User: How does a small protein grip a site where an oily helix face lies beside a strand whose backbone offers hydrogen bonds, with charged side chains around both? That is the problem posed by the acetolactate synthase regulatory subunit from Sphingomonas.

The target sequence is: MTNTDSRPARPGRSRTNPRPIKTPRGDLVLLEVAADDCPQVLLRVLGLVSRDGSIPVTIKASRIDAGIAIAIELDGASSVAGERIAARVAGTPTVREVRLAGRRIA

The starting minibinder is: MSILRKILSNVSARPRIERHGRWLLYFFEVTREELDRVERLLRMEDVEFVRLGDYLILTEEEEKNGEITGYPRIFINVPGSLINFSLQ

Structure prediction before any mutation:
């Protein structure tokens, strides 16, 4: 075991180049929520996204005639994670419609 | 004292303010230390909030003469955050 005379550039690759963590996949999953314009609903939806660990890239909310529309683009969310989030959002009392990647979940 | 006023007492930055109908949006760019300090404040005040990485998000009720006049949304982030917020 001889580590004594090779300092700067070890030929044996003493450190593997960390593969750069791929930036979150370019595939964005769109979560769309229509809800009553209740002051807490944006927080509740975002809290469910946060709890699941998904990364929102874009969060858009707008007033609509019958309430609020929330559109969230999630980077790197698996279809399982997206469906789990959508189901939890759909269970929220003030939520009227949830769509995931254009599909109606509730 | 409103939670907005308490936040203002805990950060050096002034917020950017946008109004979209009844929605009042306050955007604070703060240091990581200030973000953590505000989070501790919100927990101590038992205020509901969401933390998304380097963002804190909360809603407050604005009241005048016993009537709710709006729902300020307060967004606090460290510069360089990757989340794009857009409210209309």
């Amino acid at each position: 075991m001889t580590n004594t005379d090779s300092r700067p550039a070890r030929p044996g690759r003493s450190r593997t180049n960390p593969r750069p963590i791929k930036t979150p996949r370019g595939d964005l999953v769109l979560l769309e929520v229509a809800a009553d314009d209740c002051p807490q609903v944006l927080l509740r939806v975002l809290g469910l996204v946060s709890r699941d660990g998904s990364i929102p890239v874009t969060i858009k909310a707008s007033r609509i005639d019958a309430g609020i529309a929330i559109a969230i683009e999630l980077d790197g969310a698996s279809s399982v994670a997206g469906e789990r989030i959508a189901a939890r959002v759909a269970g929220t009392p003030t939520v009227r419609e949830v769509r995931l990647a254009g599909r109606r979940i509730a | 004292m409103s939670i907005l006023r308490k936040i203002l007492s805990n950060v050096s930055a002034r917020p950017r303010i946008e109004r979209h109908g009844r929605w009042l949006l306050y955007f604070f760019e703060v240091t990581r230390e200030e973000l953590d300090r505000v989070e501790r404040l919100l927990r101590m005040e038992d205020v509901e909030f969401v933390r998304l990485g380097d963002y804190l998000i909360l809603t407050e009720e604005e009241e005048k003469n016993g009537e709710i006049t709006g729902y300020p949304r307060i967004f606090i982030n460290v510069p360089g955050s990757l989340i794009n917020f857009s409210l209309q």

Reply: This binder lays its last strand along target residues Val57 to Arg63, and sets nonpolar side chains against the target helix around Leu43 and Leu46. Every structure and binding verdict here is a prediction from a modelled interface, not a measurement. Each design is made from the best so far, the incumbent, and compared with it.

User: What does Q88N do? The binder's Gln88 forms backbone hydrogen bonds with target Ala61 and Arg63.

Reply: By the model, binding is about as likely as before, so the starting design stays. Asn88 keeps those bonds and adds contact with target Ser62. Shortening the side chain probably matters little because the backbone does the pairing.

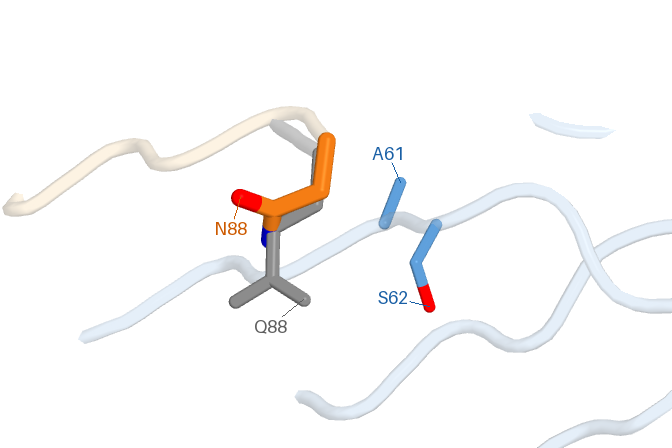
Q88N near target Ala61 and Ser62, with the old side chain gray, the new one orange and target residues blue. Here and below, any dashes link polar atoms that lie close in one sampled model; a bond that most other predictions lack is treated as absent in the text.

User: And V50F? The binder's Val50 rests against Leu43, Leu46 and Gly47 of the target helix.

Reply: This design is far less likely to bind, by the model, and has no reliable placement. Glycine's lack of a side chain lets valine approach the helix closely, and a phenyl ring probably cannot fit there.

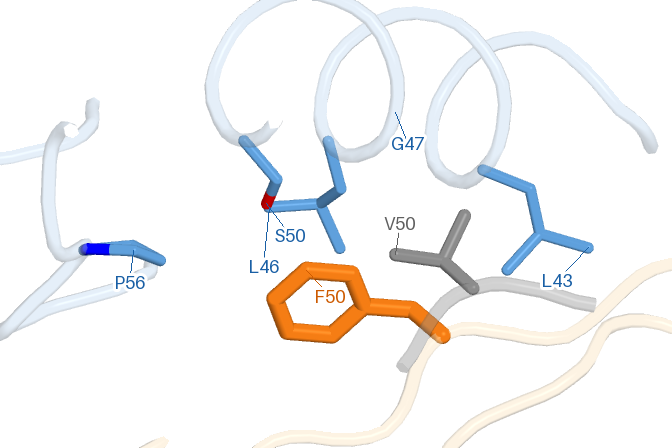
V50F beside target Leu43, Leu46 and Gly47.

User: What about F85Y, where the binder's Phe85 contacts target Ile59?

Reply: The model rates it less likely to bind and cannot settle on an arrangement. Tyrosine adds only a hydroxyl, which may be costly to bury in nonpolar surroundings without a hydrogen-bond partner.

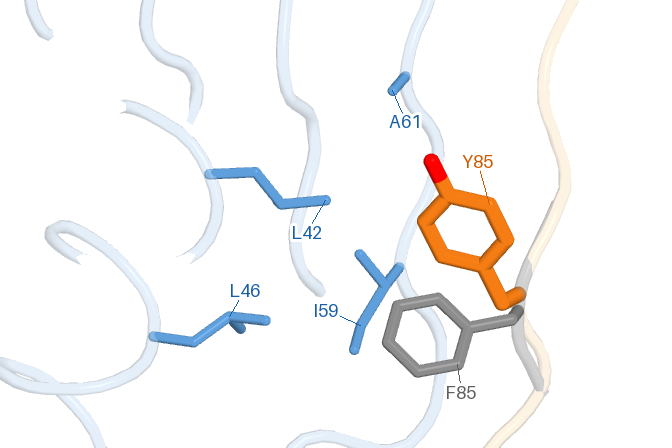
F85Y with target Leu42, Leu46, Ile59 and Ala61.

User: Suppose the mutations are W23D/V50F. The binder's Trp23 touches target Ala61 and Ile68, and Val50 meets the helix.

Reply: Predicted binding becomes far less likely, with no dependable pose. V50F does that alone, so the effect of trading tryptophan's broad ring for a small charged group cannot be separated out.

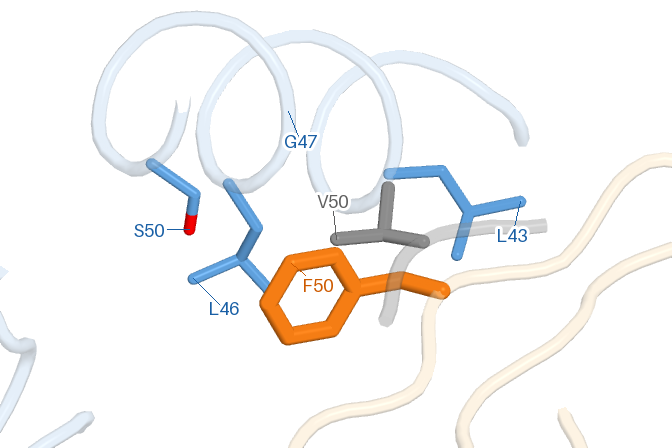
V50F from the W23D/V50F design, beside target Leu43, Leu46 and Gly47.

User: How about I57D/Y71R? The binder's Ile57 lies against target Leu43 and Leu46, and Tyr71 against target Pro39.

Reply: The pair is far less likely to bind, by the model, and its position is uncertain. Both mutations put charges at nonpolar contacts, where shedding water is expensive. Either or both could be responsible.

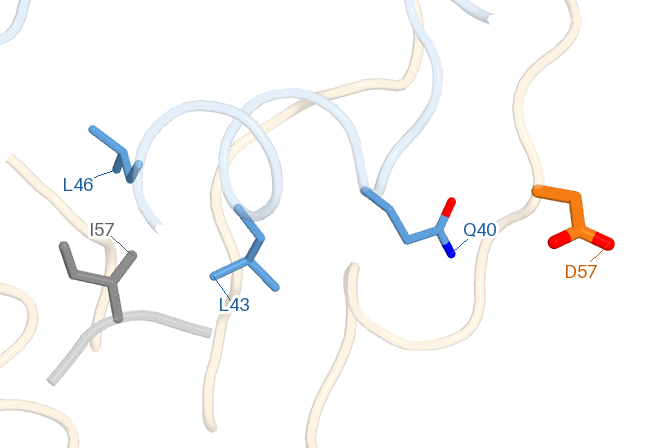
I57D laid onto the earlier pose, near target Gln40, Leu43 and Leu46.

User: What happens with E48P? The binder's Glu48, in a loop, touches target Leu43 and forms a salt bridge with target Arg44.

Reply: The predicted chance of binding hardly moves, and the incumbent stays. Pro48 only grazes Leu43 and cannot form the salt bridge, which suggests that this charge pair contributes little overall.

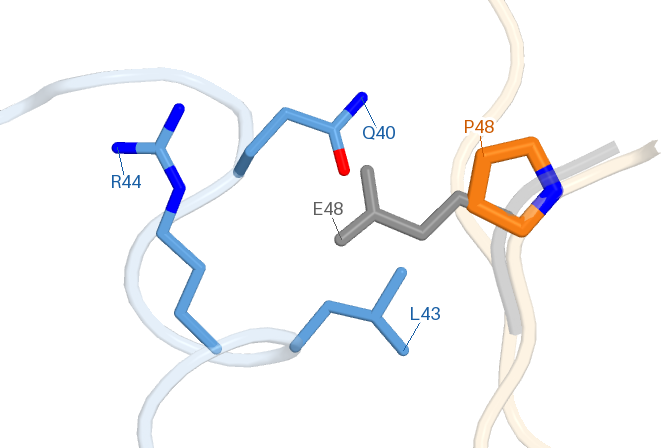
E48P near target Gln40, Leu43 and Arg44.

User: And V50I, at the binder's contact with target Leu43, Leu46 and Gly47?

Reply: It is less likely to bind, by the model, though the drop is smaller than with phenylalanine. No trustworthy pose emerges. Isoleucine is nonpolar and branched like valine, so its one extra carbon points to a tight size limit.

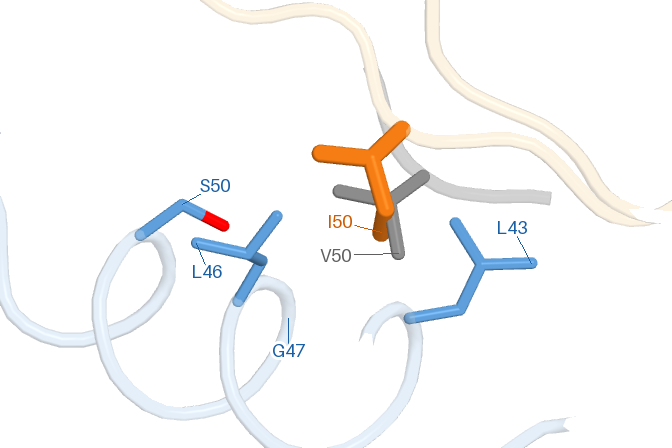
V50I against target Leu43, Leu46, Gly47 and Ser50.

User: What of V50Y/L52Q? Alongside Val50's helix contact, the binder's Leu52 touches target Leu46, Ser50 and Pro56.

Reply: The model finds binding far less likely and cannot place the binder with confidence. Tyrosine probably crowds the helix, while glutamine makes a largely nonpolar contact polar. Their shares of the loss are unknown.

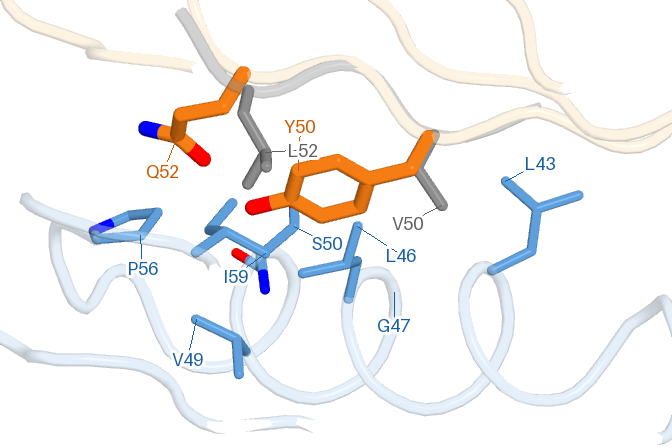
V50Y/L52Q laid onto the earlier pose, with target Leu43, Leu46, Gly47, Ser50 and Pro56.

User: And V50R/N84D? Val50 faces the helix, while the binder's Asn84 pairs its backbone with target Val57 and Ile59.

Reply: This one is also far less likely to bind, by the model, with no settled arrangement. Arginine brings both bulk and charge to valine's snug spot, which could explain the result without any effect from Asp84.

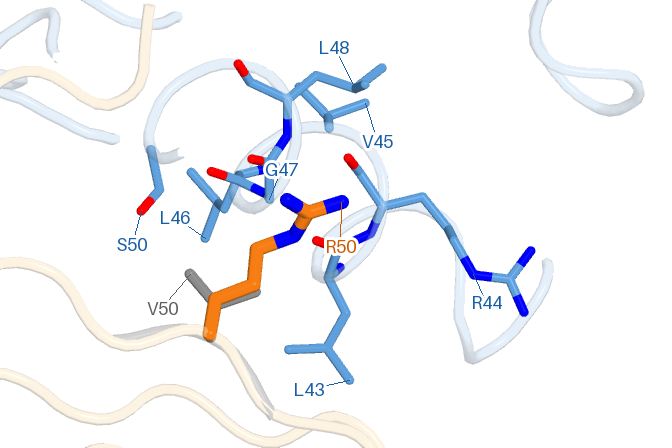
V50R laid onto the earlier pose, near target Leu43, Arg44, Leu46 and Gly47.

User: What does L82W/S86E do? The binder's Leu82 brushes target Val57, and Ser86 forms backbone hydrogen bonds with target Ile59 and Ala61.

Reply: It is more likely to bind, by the model, and becomes the incumbent. Trp82 lightly touches target Ile21 and Val57. Glu86 keeps the backbone bonds and lies against target Lys60, whose opposite charge plausibly suits it. The binder's Glu48 and Thr59 also gain contact with target Arg44 and Gln40, respectively. Neither mutation can be credited alone.

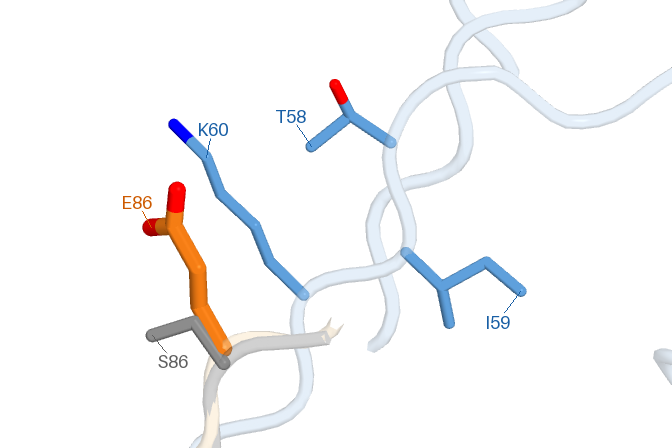
S86E beside target Thr58, Ile59 and Lys60.

User: From there, what about V50Y/E86R? Val50 meets the helix, and Glu86 pairs with the target strand beside Lys60.

Reply: Binding is predicted to be far less likely, and the pose is unresolved. Arg86 would put a positive charge beside the target's lysine, but probable crowding by Tyr50 could be enough by itself.

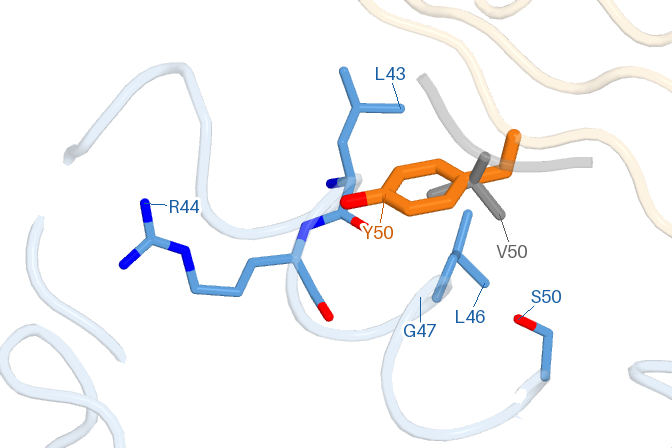
V50Y near target Leu43, Leu46 and Gly47.

User: And L87E, where the binder's Leu87 rests on target Ala61?

Reply: That single mutation leaves the design far less likely to bind, by the model, without a credible placement. Neighbouring side chains on a strand point opposite ways, so position 87 faces away from Glu86's lysine partner. A carboxylate there probably finds only nonpolar surface.

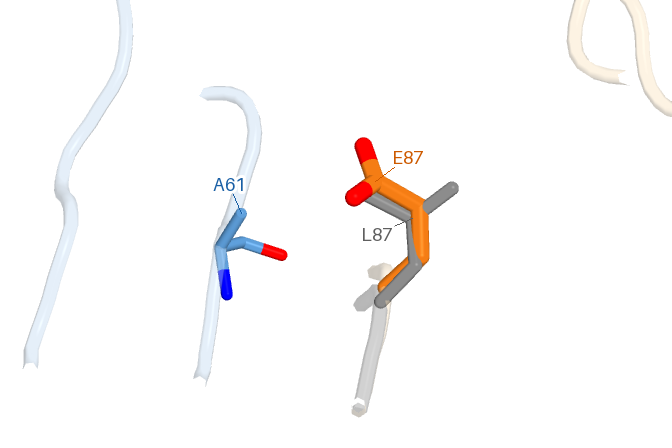
L87E beside target Ala61.

User: How does V50R/N84D fare on this incumbent, replacing the same helix contact and strand-pairing residue?

Reply: Again the model makes it far less likely to bind and finds no convincing pose. Trp82 and Glu86 do not compensate, and the role of Asp84 remains unclear.

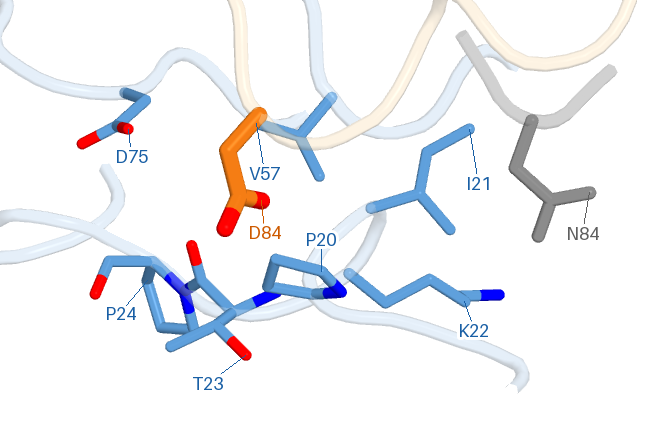
N84D laid onto the earlier pose, with target Ile21, Lys22, Thr23 and Val57.

User: And Q88N on this incumbent? Gln88 now touches target Ser62, besides its backbone bonds to Ala61 and Arg63.

Reply: Here it is more likely to bind, by the model, and is carried forward. Asn88 keeps the backbone bonds but loses the Ser62 contact. The binder's Trp82 settles against target Val57, while its Thr59 leaves target Gln40. These contacts do not clearly explain the gain, and the earlier neutral result suggests it depends on the surrounding sequence.

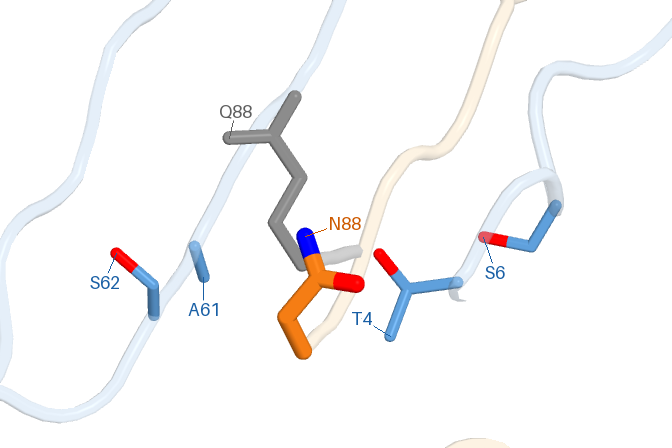
Q88N with target Thr4, Ser6, Ala61 and Ser62.

User: What about N84E/E86S? Both binder residues pair with the target strand, and Glu86 now has a salt bridge to target Lys60.

Reply: The modelled chance of binding falls a long way. Both positions keep their backbone bonds and Ser86 still touches Lys60, but the salt bridge goes, the pose shifts, and the binder's Glu48 loses its close packing with target Arg44. The lost charge pair may contribute, though Glu84 could too. Intact strand pairing is evidently not enough.

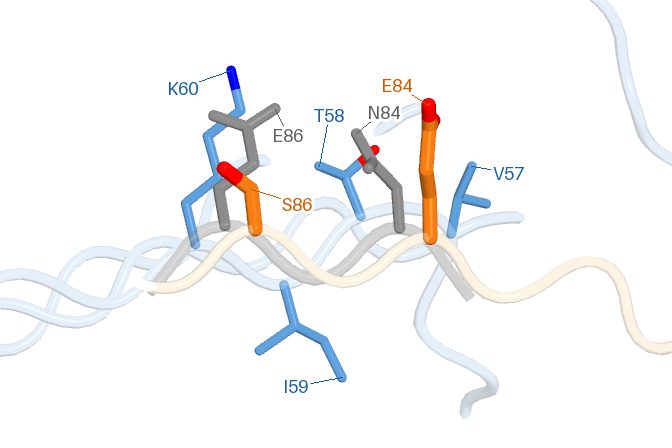
N84E/E86S, with the old binder laid onto the new pose, along target Val57 to Lys60.

User: And R73Y? The binder's Arg73 hydrogen-bonds to the backbone of target Pro39.

Reply: This design is far more likely to bind, by the model, and takes over as incumbent. Tyr73 hydrogen-bonds to the backbone of target Pro39 and Leu43, and its ring lies against Leu42 and Leu43. The pose shifts, and the binder's Tyr71 gains a hydrogen bond to target Asp37 and contact with target Ile68. Tyrosine probably suits this spot because it keeps a hydrogen-bonding tip while covering the leucines with an uncharged ring.

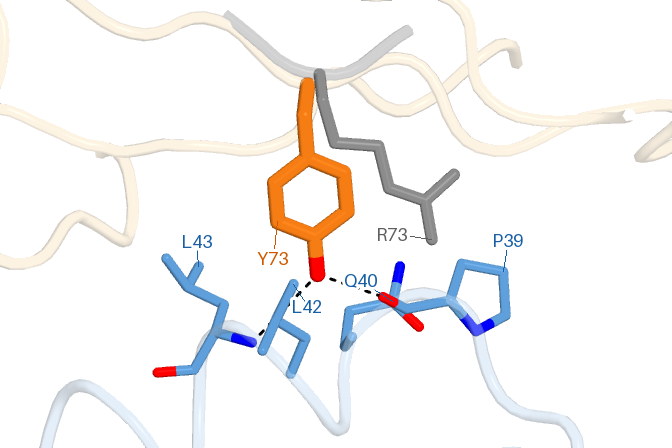
R73Y with target Pro39, Gln40, Leu42 and Leu43.

User: What does L58I/L87K do? The binder's Leu58 skims target Leu43, and Leu87 sits on target Ala61.

Reply: By the model, it is far less likely to bind. Ile58 still skims Leu43, but Lys87 scarcely reaches Ala61. The binder's Tyr71 loses target Asp37 and Ile68, and Tyr73 stops packing against Leu43, although Trp23 and Phe85 pick up target Ile68 and Leu42. Given L87E, a charge at position 87 is the likelier cause, but L58I is not tested alone.

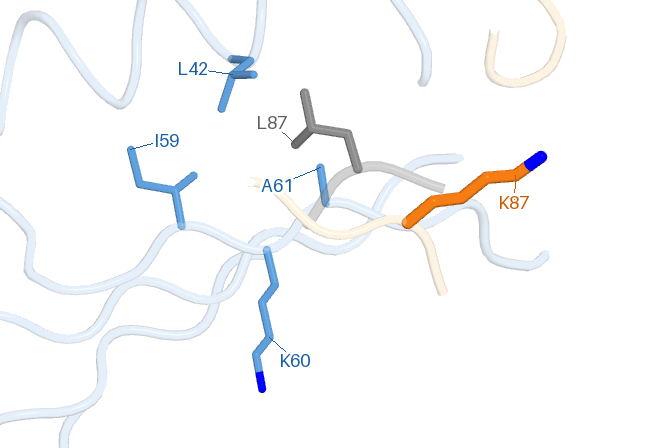
L87K near target Leu42, Ile59, Lys60 and Ala61.

User: How about T59L/G70N? The binder's Thr59 touches target Gln40 and Leu43, while Gly70 has no lasting target contact.

Reply: Binding is about equally likely, by the model, so the incumbent stands. Leu59 keeps Gln40 and exchanges Leu43 for target Pro39, which Asn70 also brushes. This looks like an even trade of contacts.

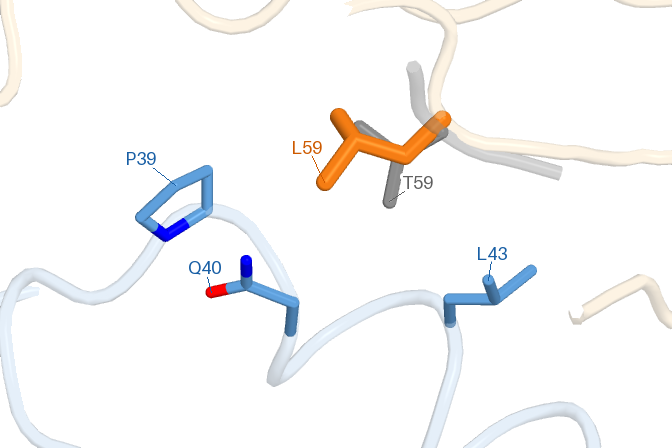
T59L beside target Pro39, Gln40 and Leu43.

User: And I57K, where the binder's Ile57 lies against target Leu43?

Reply: The prediction is that it is far less likely to bind, with no reliable pose. Lysine probably forces a charge into an oily contact. That fits the design containing Asp57, and here the position is isolated.

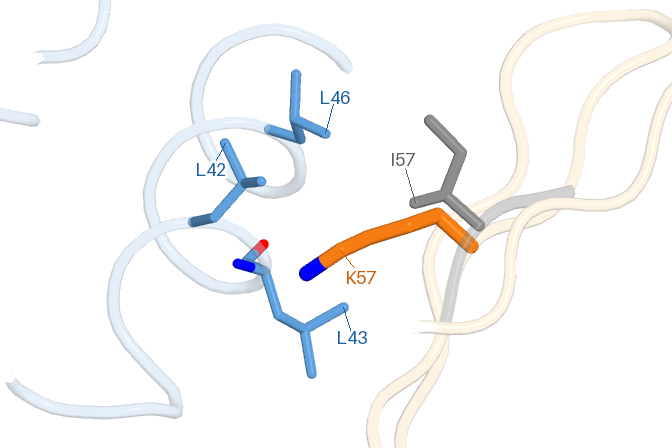
I57K near target Leu42, Leu43 and Leu46.

User: Which design is best overall, and what does this target want?

Reply: The best carries R73Y/L82W/S86E/Q88N. By the model, it is far more likely to bind than the starting design, and its interface is confidently predicted.

Its sequence is: MSILRKILSNVSARPRIERHGRWLLYFFEVTREELDRVERLLRMEDVEFVRLGDYLILTEEEEKNGEITGYPYIFINVPGSWINFELN

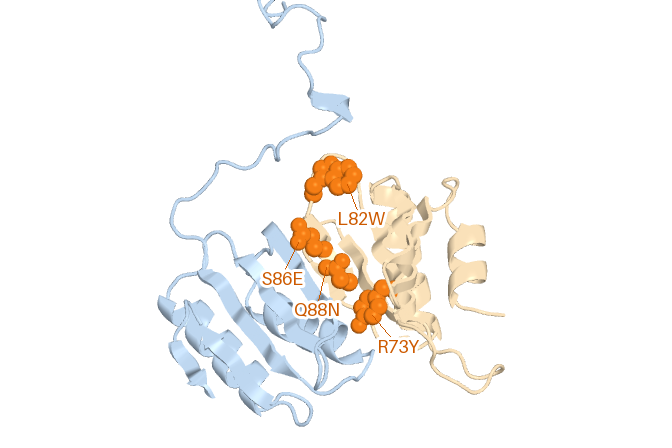
The final complex, with the target pale blue, the binder pale orange and side chains that differ from the start as orange spheres.

The predictions favor a binder that pairs with the target strand while fitting closely over the helix. Binder positions 84, 86 and 88 supply the backbone hydrogen bonds. Glutamate at 86 complements target Lys60, though its benefit is never isolated from that of Trp82, and asparagine at 88 helps in one setting. Between them, Phe85 and Leu87 provide nonpolar cover for target Ile59 and Ala61.

At the helix, the predictions favor a small valine at binder position 50, isoleucine at 57, and tyrosine at 73 for both packing and hydrogen bonding. The binder's Trp23, Leu52 and Tyr71 also make contacts, but their individual importance is untested. Positions 48, 59 and 70 appear more tolerant. The changes to avoid are extra bulk at 50, a hydroxyl on the ring at 85, and charge at 57 or 87.